# Nanobody substitutions against a sorbitol PTS EIIA protein

The target is the glucitol/sorbitol PTS EIIA component from Ligilactobacillus equi.

Target sequence: MREGEEMLTIEIQSVGPKIKPTKDNFLILFKDDAPDSIKEVALIHNYQGDFPADYLKVGTKISFGQSQYTITKVGDLVTANLNEIGHTVFYFQDVPGDEAIMHNGIYLSPAQTPSLVAGDKIIFH

Starting nanobody, numbered sequentially along the chain: QVQLQESGGGLVQAGGSLRLSCAASERTSSIRSMGWFRQAPGREREFLAQISWRYGTTYYAESVKDRTTISRDNAKNTVYLEMNNLNADDTGIYFCAASFILGVVGAEYYHYWGQGTQVTVSS

All structures and binding outcomes here are computed predictions, and none has been measured.

## 1. T57→A

Q: What does T57→A do in the nanobody's CDR2?

A: The mutant ranks level with the parent, meaning the best design so far, and is not kept. T57 lies against target L77 and H103, while alanine reaches only H103. The L77 contact seems to add little in this setting.

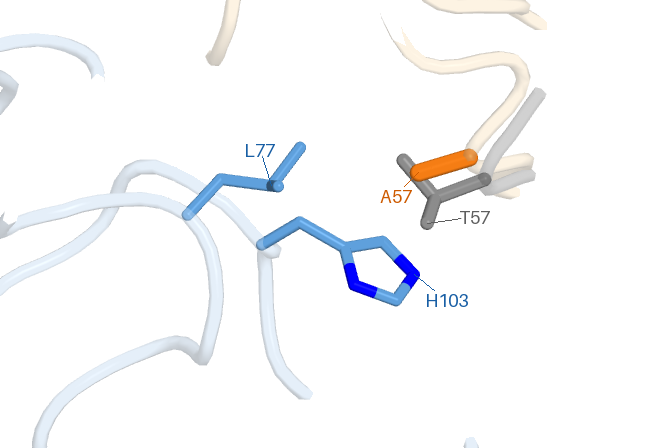
T57→A beside target L77 and H103, with the old side chain gray, the new one orange and target residues blue. These views use one predicted model apiece and draw its polar contacts as dashes; only those that persist from model to model count as bonds in the text.

## 2. Y55→G and V104→F

Q: What happens with Y55→G in CDR2 and V104→F in CDR3?

A: The mutant ranks far lower, and the parent stays. Y55 rests on target L77 and hydrogen-bonds to E84, while V104 fits against target F26, I28 and V89. The mutant cannot be placed reliably. Glycine removes a side chain and phenylalanine may crowd a hydrophobic patch, so either could be responsible.

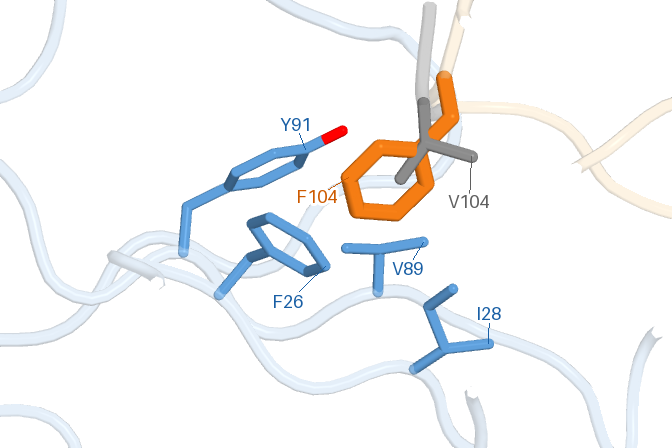
V104→F with target F26, I28, V89 and Y91.

## 3. F100→Y and Y109→L

Q: How do F100→Y and Y109→L, both in CDR3, fare?

A: Computed binding drops sharply, so neither is kept. In the parent, F100 covers target P35 and I38, and Y109 covers target F26, I28 and V41. No dependable pose emerges for the mutant. Leucine may be a poor replacement for the broad ring at 109, though the two changes are not separated.

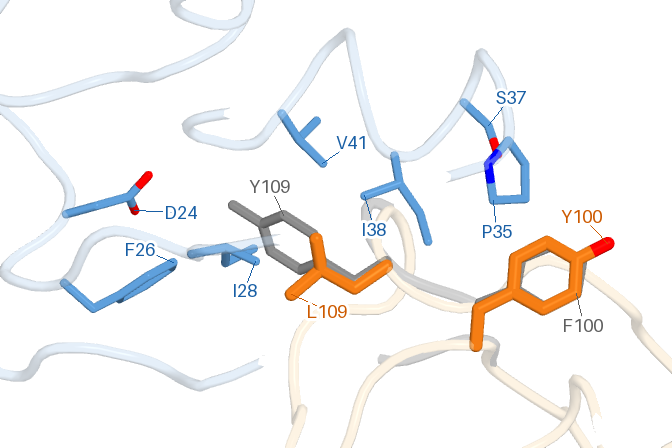
Y109→L and F100→Y laid onto the parent's pose, near target F26, I28, P35, I38 and V41.

## 4. R54→K and F100→V

Q: What follows from R54→K in CDR2 with F100→V in CDR3?

A: The modelled interaction gets stronger, and this mutant becomes the parent. Lysine preserves arginine's salt bridge to target E84. Valine keeps target P35 and I38 and adds F30, although binder H111 loses its hydrogen bond to target S37. A compact, branched side chain may settle well here, but neither substitution can take sole credit.

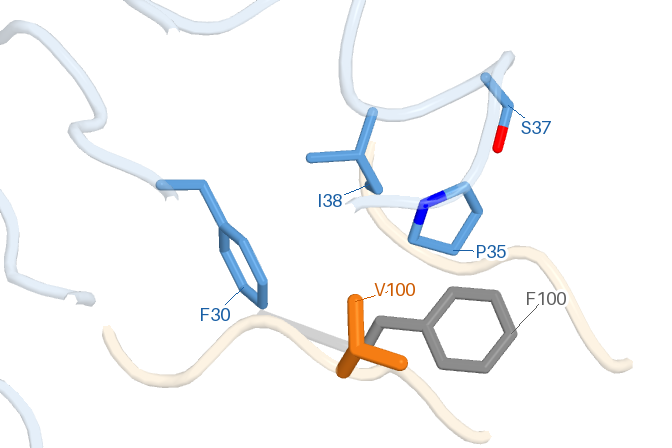
F100→V among target F30, P35, S37 and I38.

## 5. T57→A and V100→F

Q: What if T57→A is paired with a return to phenylalanine, V100→F?

A: The rank hardly moves, and the parent is retained. Alanine touches target H103, as threonine does in this parent. F100 holds target P35 and I38 but misses F30, and binder I101 leaves target I28. Either these losses are minor or the substitutions offset each other.

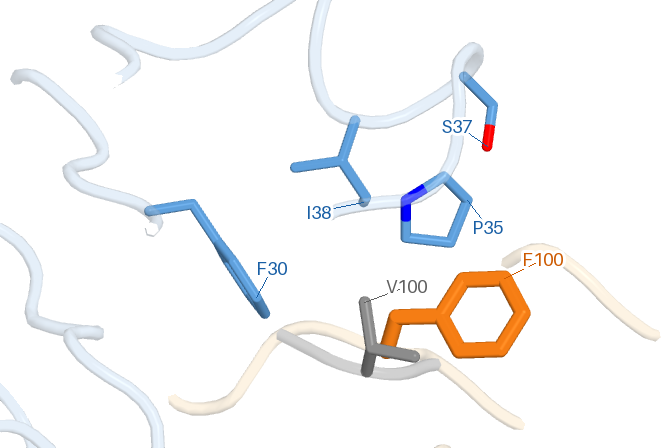
V100→F beside target F30, P35, S37 and I38.

## 6. R32→N

Q: How does R32→N in CDR1 affect the prediction?

A: It outperforms the parent in silico and is carried forward. Arginine leans on target I85, whereas asparagine hydrogen-bonds to target N81. Binder T57 also regains target L77. A short, neutral amide appears to suit this partly polar helix better than a long, charged side chain.

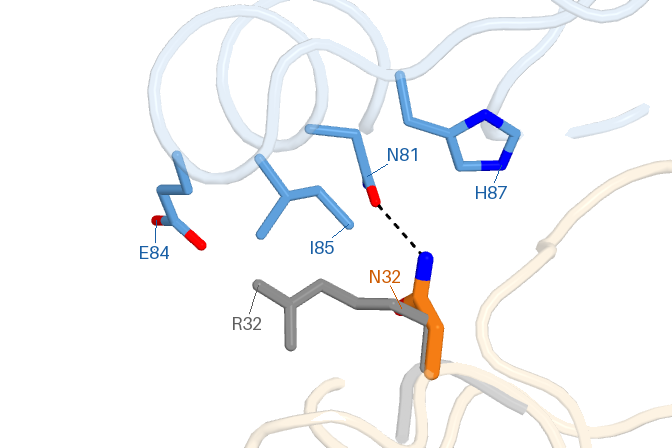
R32→N near target N81, E84, I85 and H87.

## 7. S52→K and Y109→F

Q: What comes of S52→K in CDR2 together with Y109→F in CDR3?

A: The mutant is far inferior by the score and is dropped. The parent's S52 only grazes target L77, and its Y109 lies on target F26, I28 and V41. The mutant's placement is too uncertain to read contacts from. Lysine may lack room, but this pair alone cannot establish that.

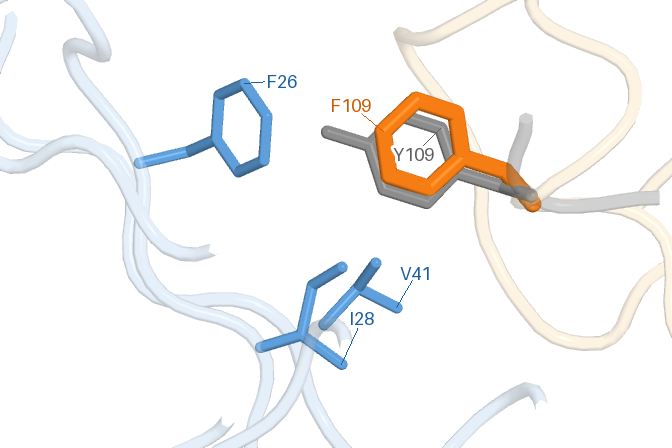
Y109→F with target F26, I28 and V41.

## 8. Y59→G

Q: What is the effect of Y59→G in CDR2?

A: Computed binding falls steeply, so tyrosine stays. Its ring lies across target A100 and M102, whereas glycine makes no lasting contact. Losing this nonpolar cover probably explains the fall, and glycine's flexibility could add to it.

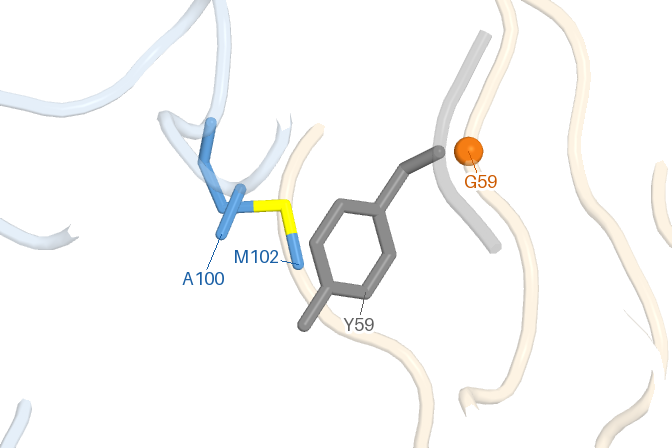
Y59→G opposite target A100 and M102.

## 9. S52→M

Q: How does S52→M compare with the parent?

A: It ranks much lower, and serine is retained. Where serine just brushes target L77, methionine presses on both L77 and H103. However, binder N32 loses its hydrogen bond to target N81, and binder L102 loses its backbone bond to target N104. The longer side chain may wedge the surfaces apart, which would also fit the lysine result.

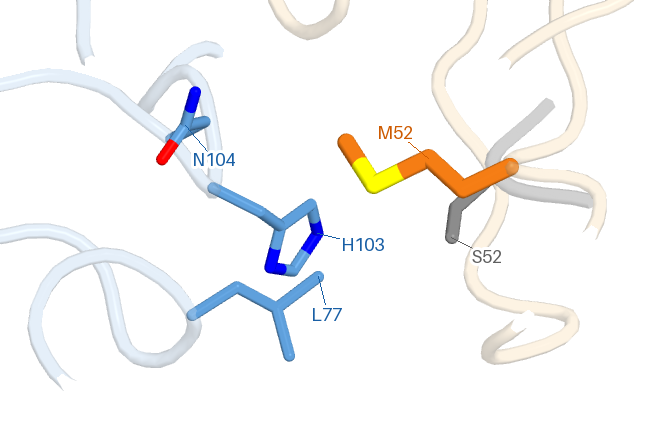
S52→M beside target L77, H103 and N104.

## 10. N32→Y and L102→Y

Q: What do N32→Y in CDR1 and L102→Y in CDR3 do together?

A: The modelled interaction gets much weaker, and both are discarded. Y32 trades the hydrogen bond to target N81 for contact with I85, resembling the earlier arginine. Y102 keeps the backbone bonds to target H87 and N104, still rests on N104 and adds H103. The lost N81 bond is a plausible cost, but crowding at 102 could also matter.

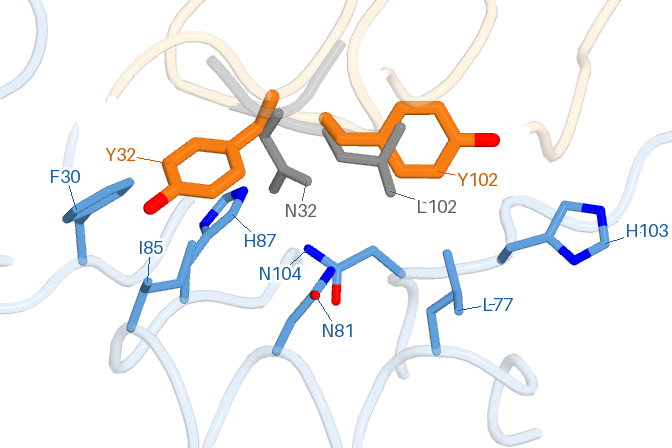
L102→Y and N32→Y near target N81, I85, H87, H103 and N104.

## 11. Y59→M and G103→H

Q: Where does a mutant with Y59→M in CDR2 and G103→H in CDR3 rank?

A: It ranks far below the parent, which stays. Binder Y59 covers target A100 and M102, and the backbone of binder G103 hydrogen-bonds to target Y91. The mutant has no trustworthy pose. Methionine removes the ring, and histidine may not fit where the backbone approaches so closely; either could do the damage.

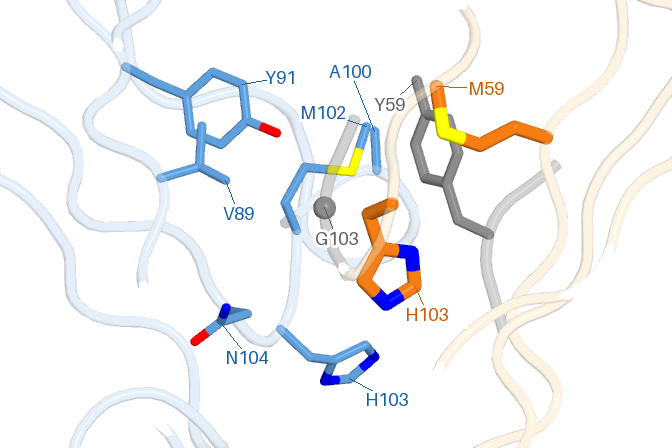
G103→H and Y59→M near target V89, Y91, A100 and M102.

## 12. T57→A

Q: What does T57→A do in a parent carrying N32, K54 and V100?

A: Computed binding goes up, and A57 joins the parent. Alanine again gives up target L77 and keeps H103, but this time binder Y55 gains contact with target A80. The smaller residue may let CDR2 settle closer to that helix. The same substitution was neutral in the starting design, so its value seems to depend on the other residues.

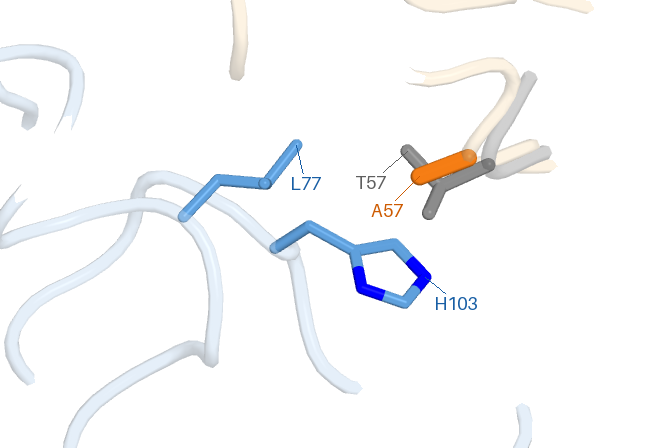
T57→A next to target L77 and H103.

## 13. T28→N and V100→Y

Q: How does T28→N in CDR1 fare with V100→Y in CDR3?

A: The mutant is on a par with the parent and is not adopted. Neither residue at binder position 28 holds a consistent contact. Y100 keeps target P35 and I38, but both it and binder I101 lose target F30. Binder H111 recovers its hydrogen bond to target S37, which may compensate. Since tyrosine is tolerated here, Y109→L looks the likelier problem in mutant 3.

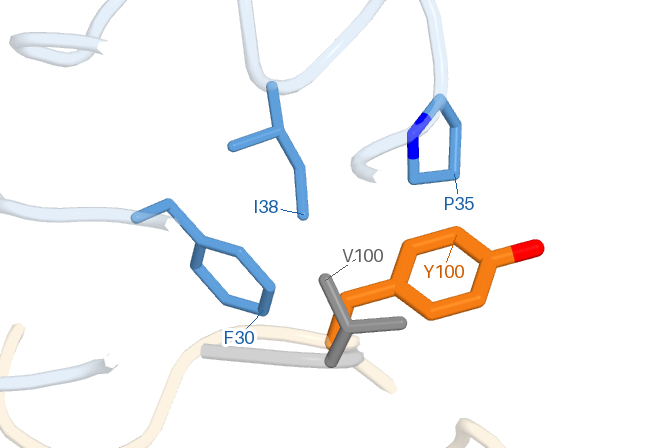
V100→Y with target F30, P35 and I38.

## 14. Y109→F

Q: What does Y109→F do alone?

A: It underperforms in silico and is set aside. Both rings lie on target F26, I28 and V41, so the contacts do not explain the cost of removing the hydroxyl. The decline is smaller than in mutant 7, suggesting that S52→K contributed there.

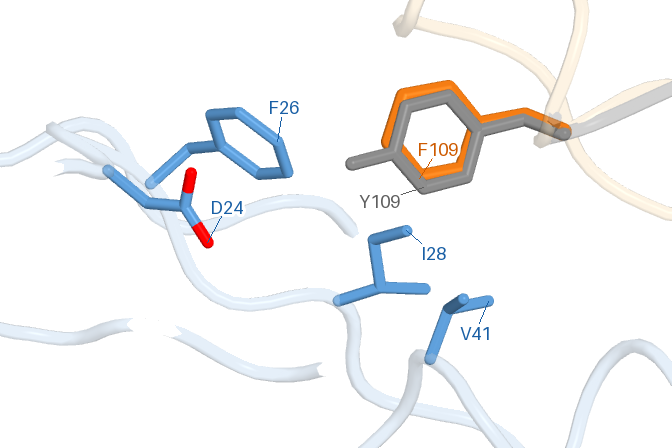
Y109→F near target D24, F26, I28 and V41.

## 15. Y109→F and H111→Q

Q: What happens when Y109→F is combined with H111→Q, also in CDR3?

A: The mutant is superior by the score and becomes the parent, with both substitutions. F109 keeps target F26, I28 and V41, and glutamine touches target I38 as histidine did. Because Y109→F alone ranks lower, the benefit points to Q111, at least alongside F109. A flexible amide may fit the helix edge more easily, though the contacts show no difference.

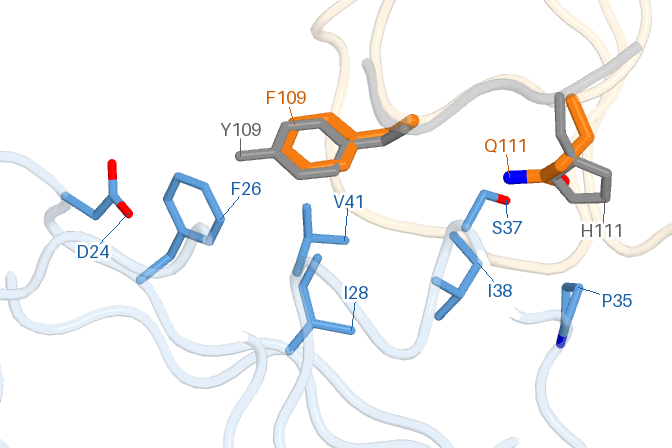
Y109→F and H111→Q near target F26, I28, S37, I38 and V41.

## 16. F109→W

Q: How does the prediction respond to F109→W?

A: The modelled interaction weakens greatly, so phenylalanine remains. Tryptophan meets the same target residues, F26, I28 and V41, leaving no lost contact to blame. Its larger double ring may fit awkwardly on a patch that accommodates a single ring.

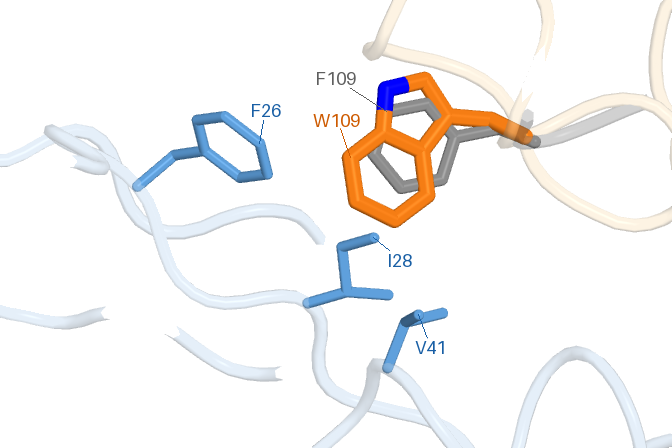
F109→W against target F26, I28 and V41.

## 17. V100→F and Q111→Y

Q: What is the result of V100→F with Q111→Y?

A: This mutant ranks well below the parent and is not kept. F100 retains target P35 and I38, but both it and binder I101 lose target F30. Y111 rests on target S37 instead of I38. As F100 was tolerated in mutant 5, suspicion falls on Y111, or on two rings competing for space near the same helix.

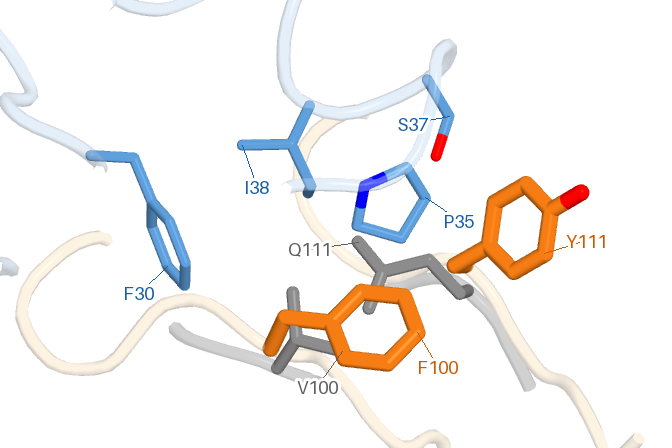
V100→F and Q111→Y beside target F30, P35, S37 and I38.

## 18. Y59→V and V100→F

Q: How do Y59→V and V100→F perform together?

A: Computed binding goes down sharply, and the parent stands. V59 reaches target M102 but not A100, while F100 keeps target F30, P35 and I38. Binder Y55 also loses target A80, and binder I101 loses target F30. Shortening residue 59 is the likelier cause, in line with the glycine result, although it is not isolated here.

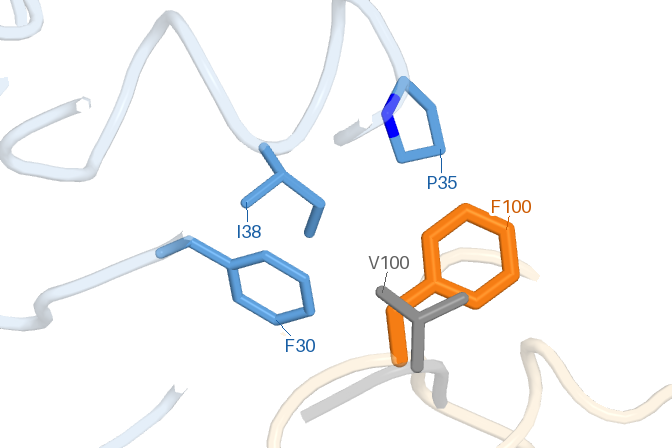
V100→F among target F30, P35 and I38.

## The resulting design

The best design is mutant 15, which carries R32→N, R54→K, T57→A, F100→V, Y109→F and H111→Q. It ranks far above the starting nanobody, and its interface is predicted with confidence.

Final sequence: QVQLQESGGGLVQAGGSLRLSCAASERTSSINSMGWFRQAPGREREFLAQISWKYGATYYAESVKDRTTISRDNAKNTVYLEMNNLNADDTGIYFCAASVILGVVGAEFYQYWGQGTQVTVSS

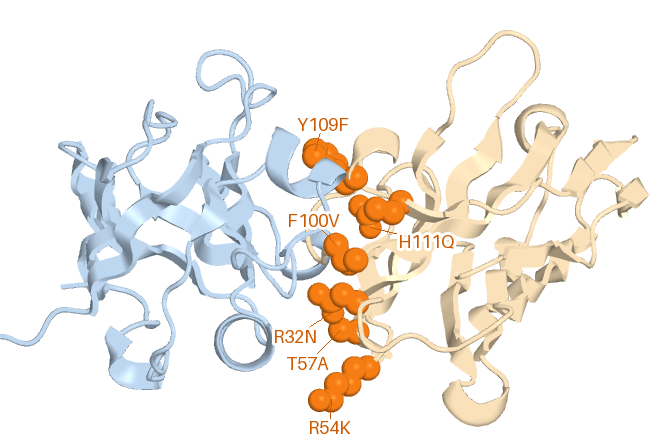
The final complex, with the target pale blue, the nanobody pale orange and side chains that differ from the start as orange spheres.

## What this target wants from a binder

The predictions favor a CDR3 that covers the target's hydrophobic surface with closely fitted side chains. Binder V104 and F109 share target F26 and I28, while binder V100 and I101 share target F30 and I38. Position 109 suits a single aromatic ring, with phenylalanine favored in the company of Q111. Position 100 can accept a ring in some settings. The backbone of binder L102 and G103 supplies hydrogen bonds to target H87, N104 and Y91.

In CDR1 and CDR2, the models favor an amide at binder position 32 for target N81, a positive charge at 54 for target E84, and small residues at 52 and 57. Binder Y55 spans target L77, A80 and E84, and binder Y59 covers target A100 and M102. The backbone of binder T58 bonds to target H103, and framework K65 pairs with target E99, though neither is varied here.

The clearest things to avoid, by these predictions, are a long side chain at binder position 52, loss of the ring at 59 and tryptophan at 109. Glycine at 55, leucine at 109 and rings at 32, 102, 103 or 104 are also suspect, as is tyrosine at 111, but each is seen only alongside another substitution.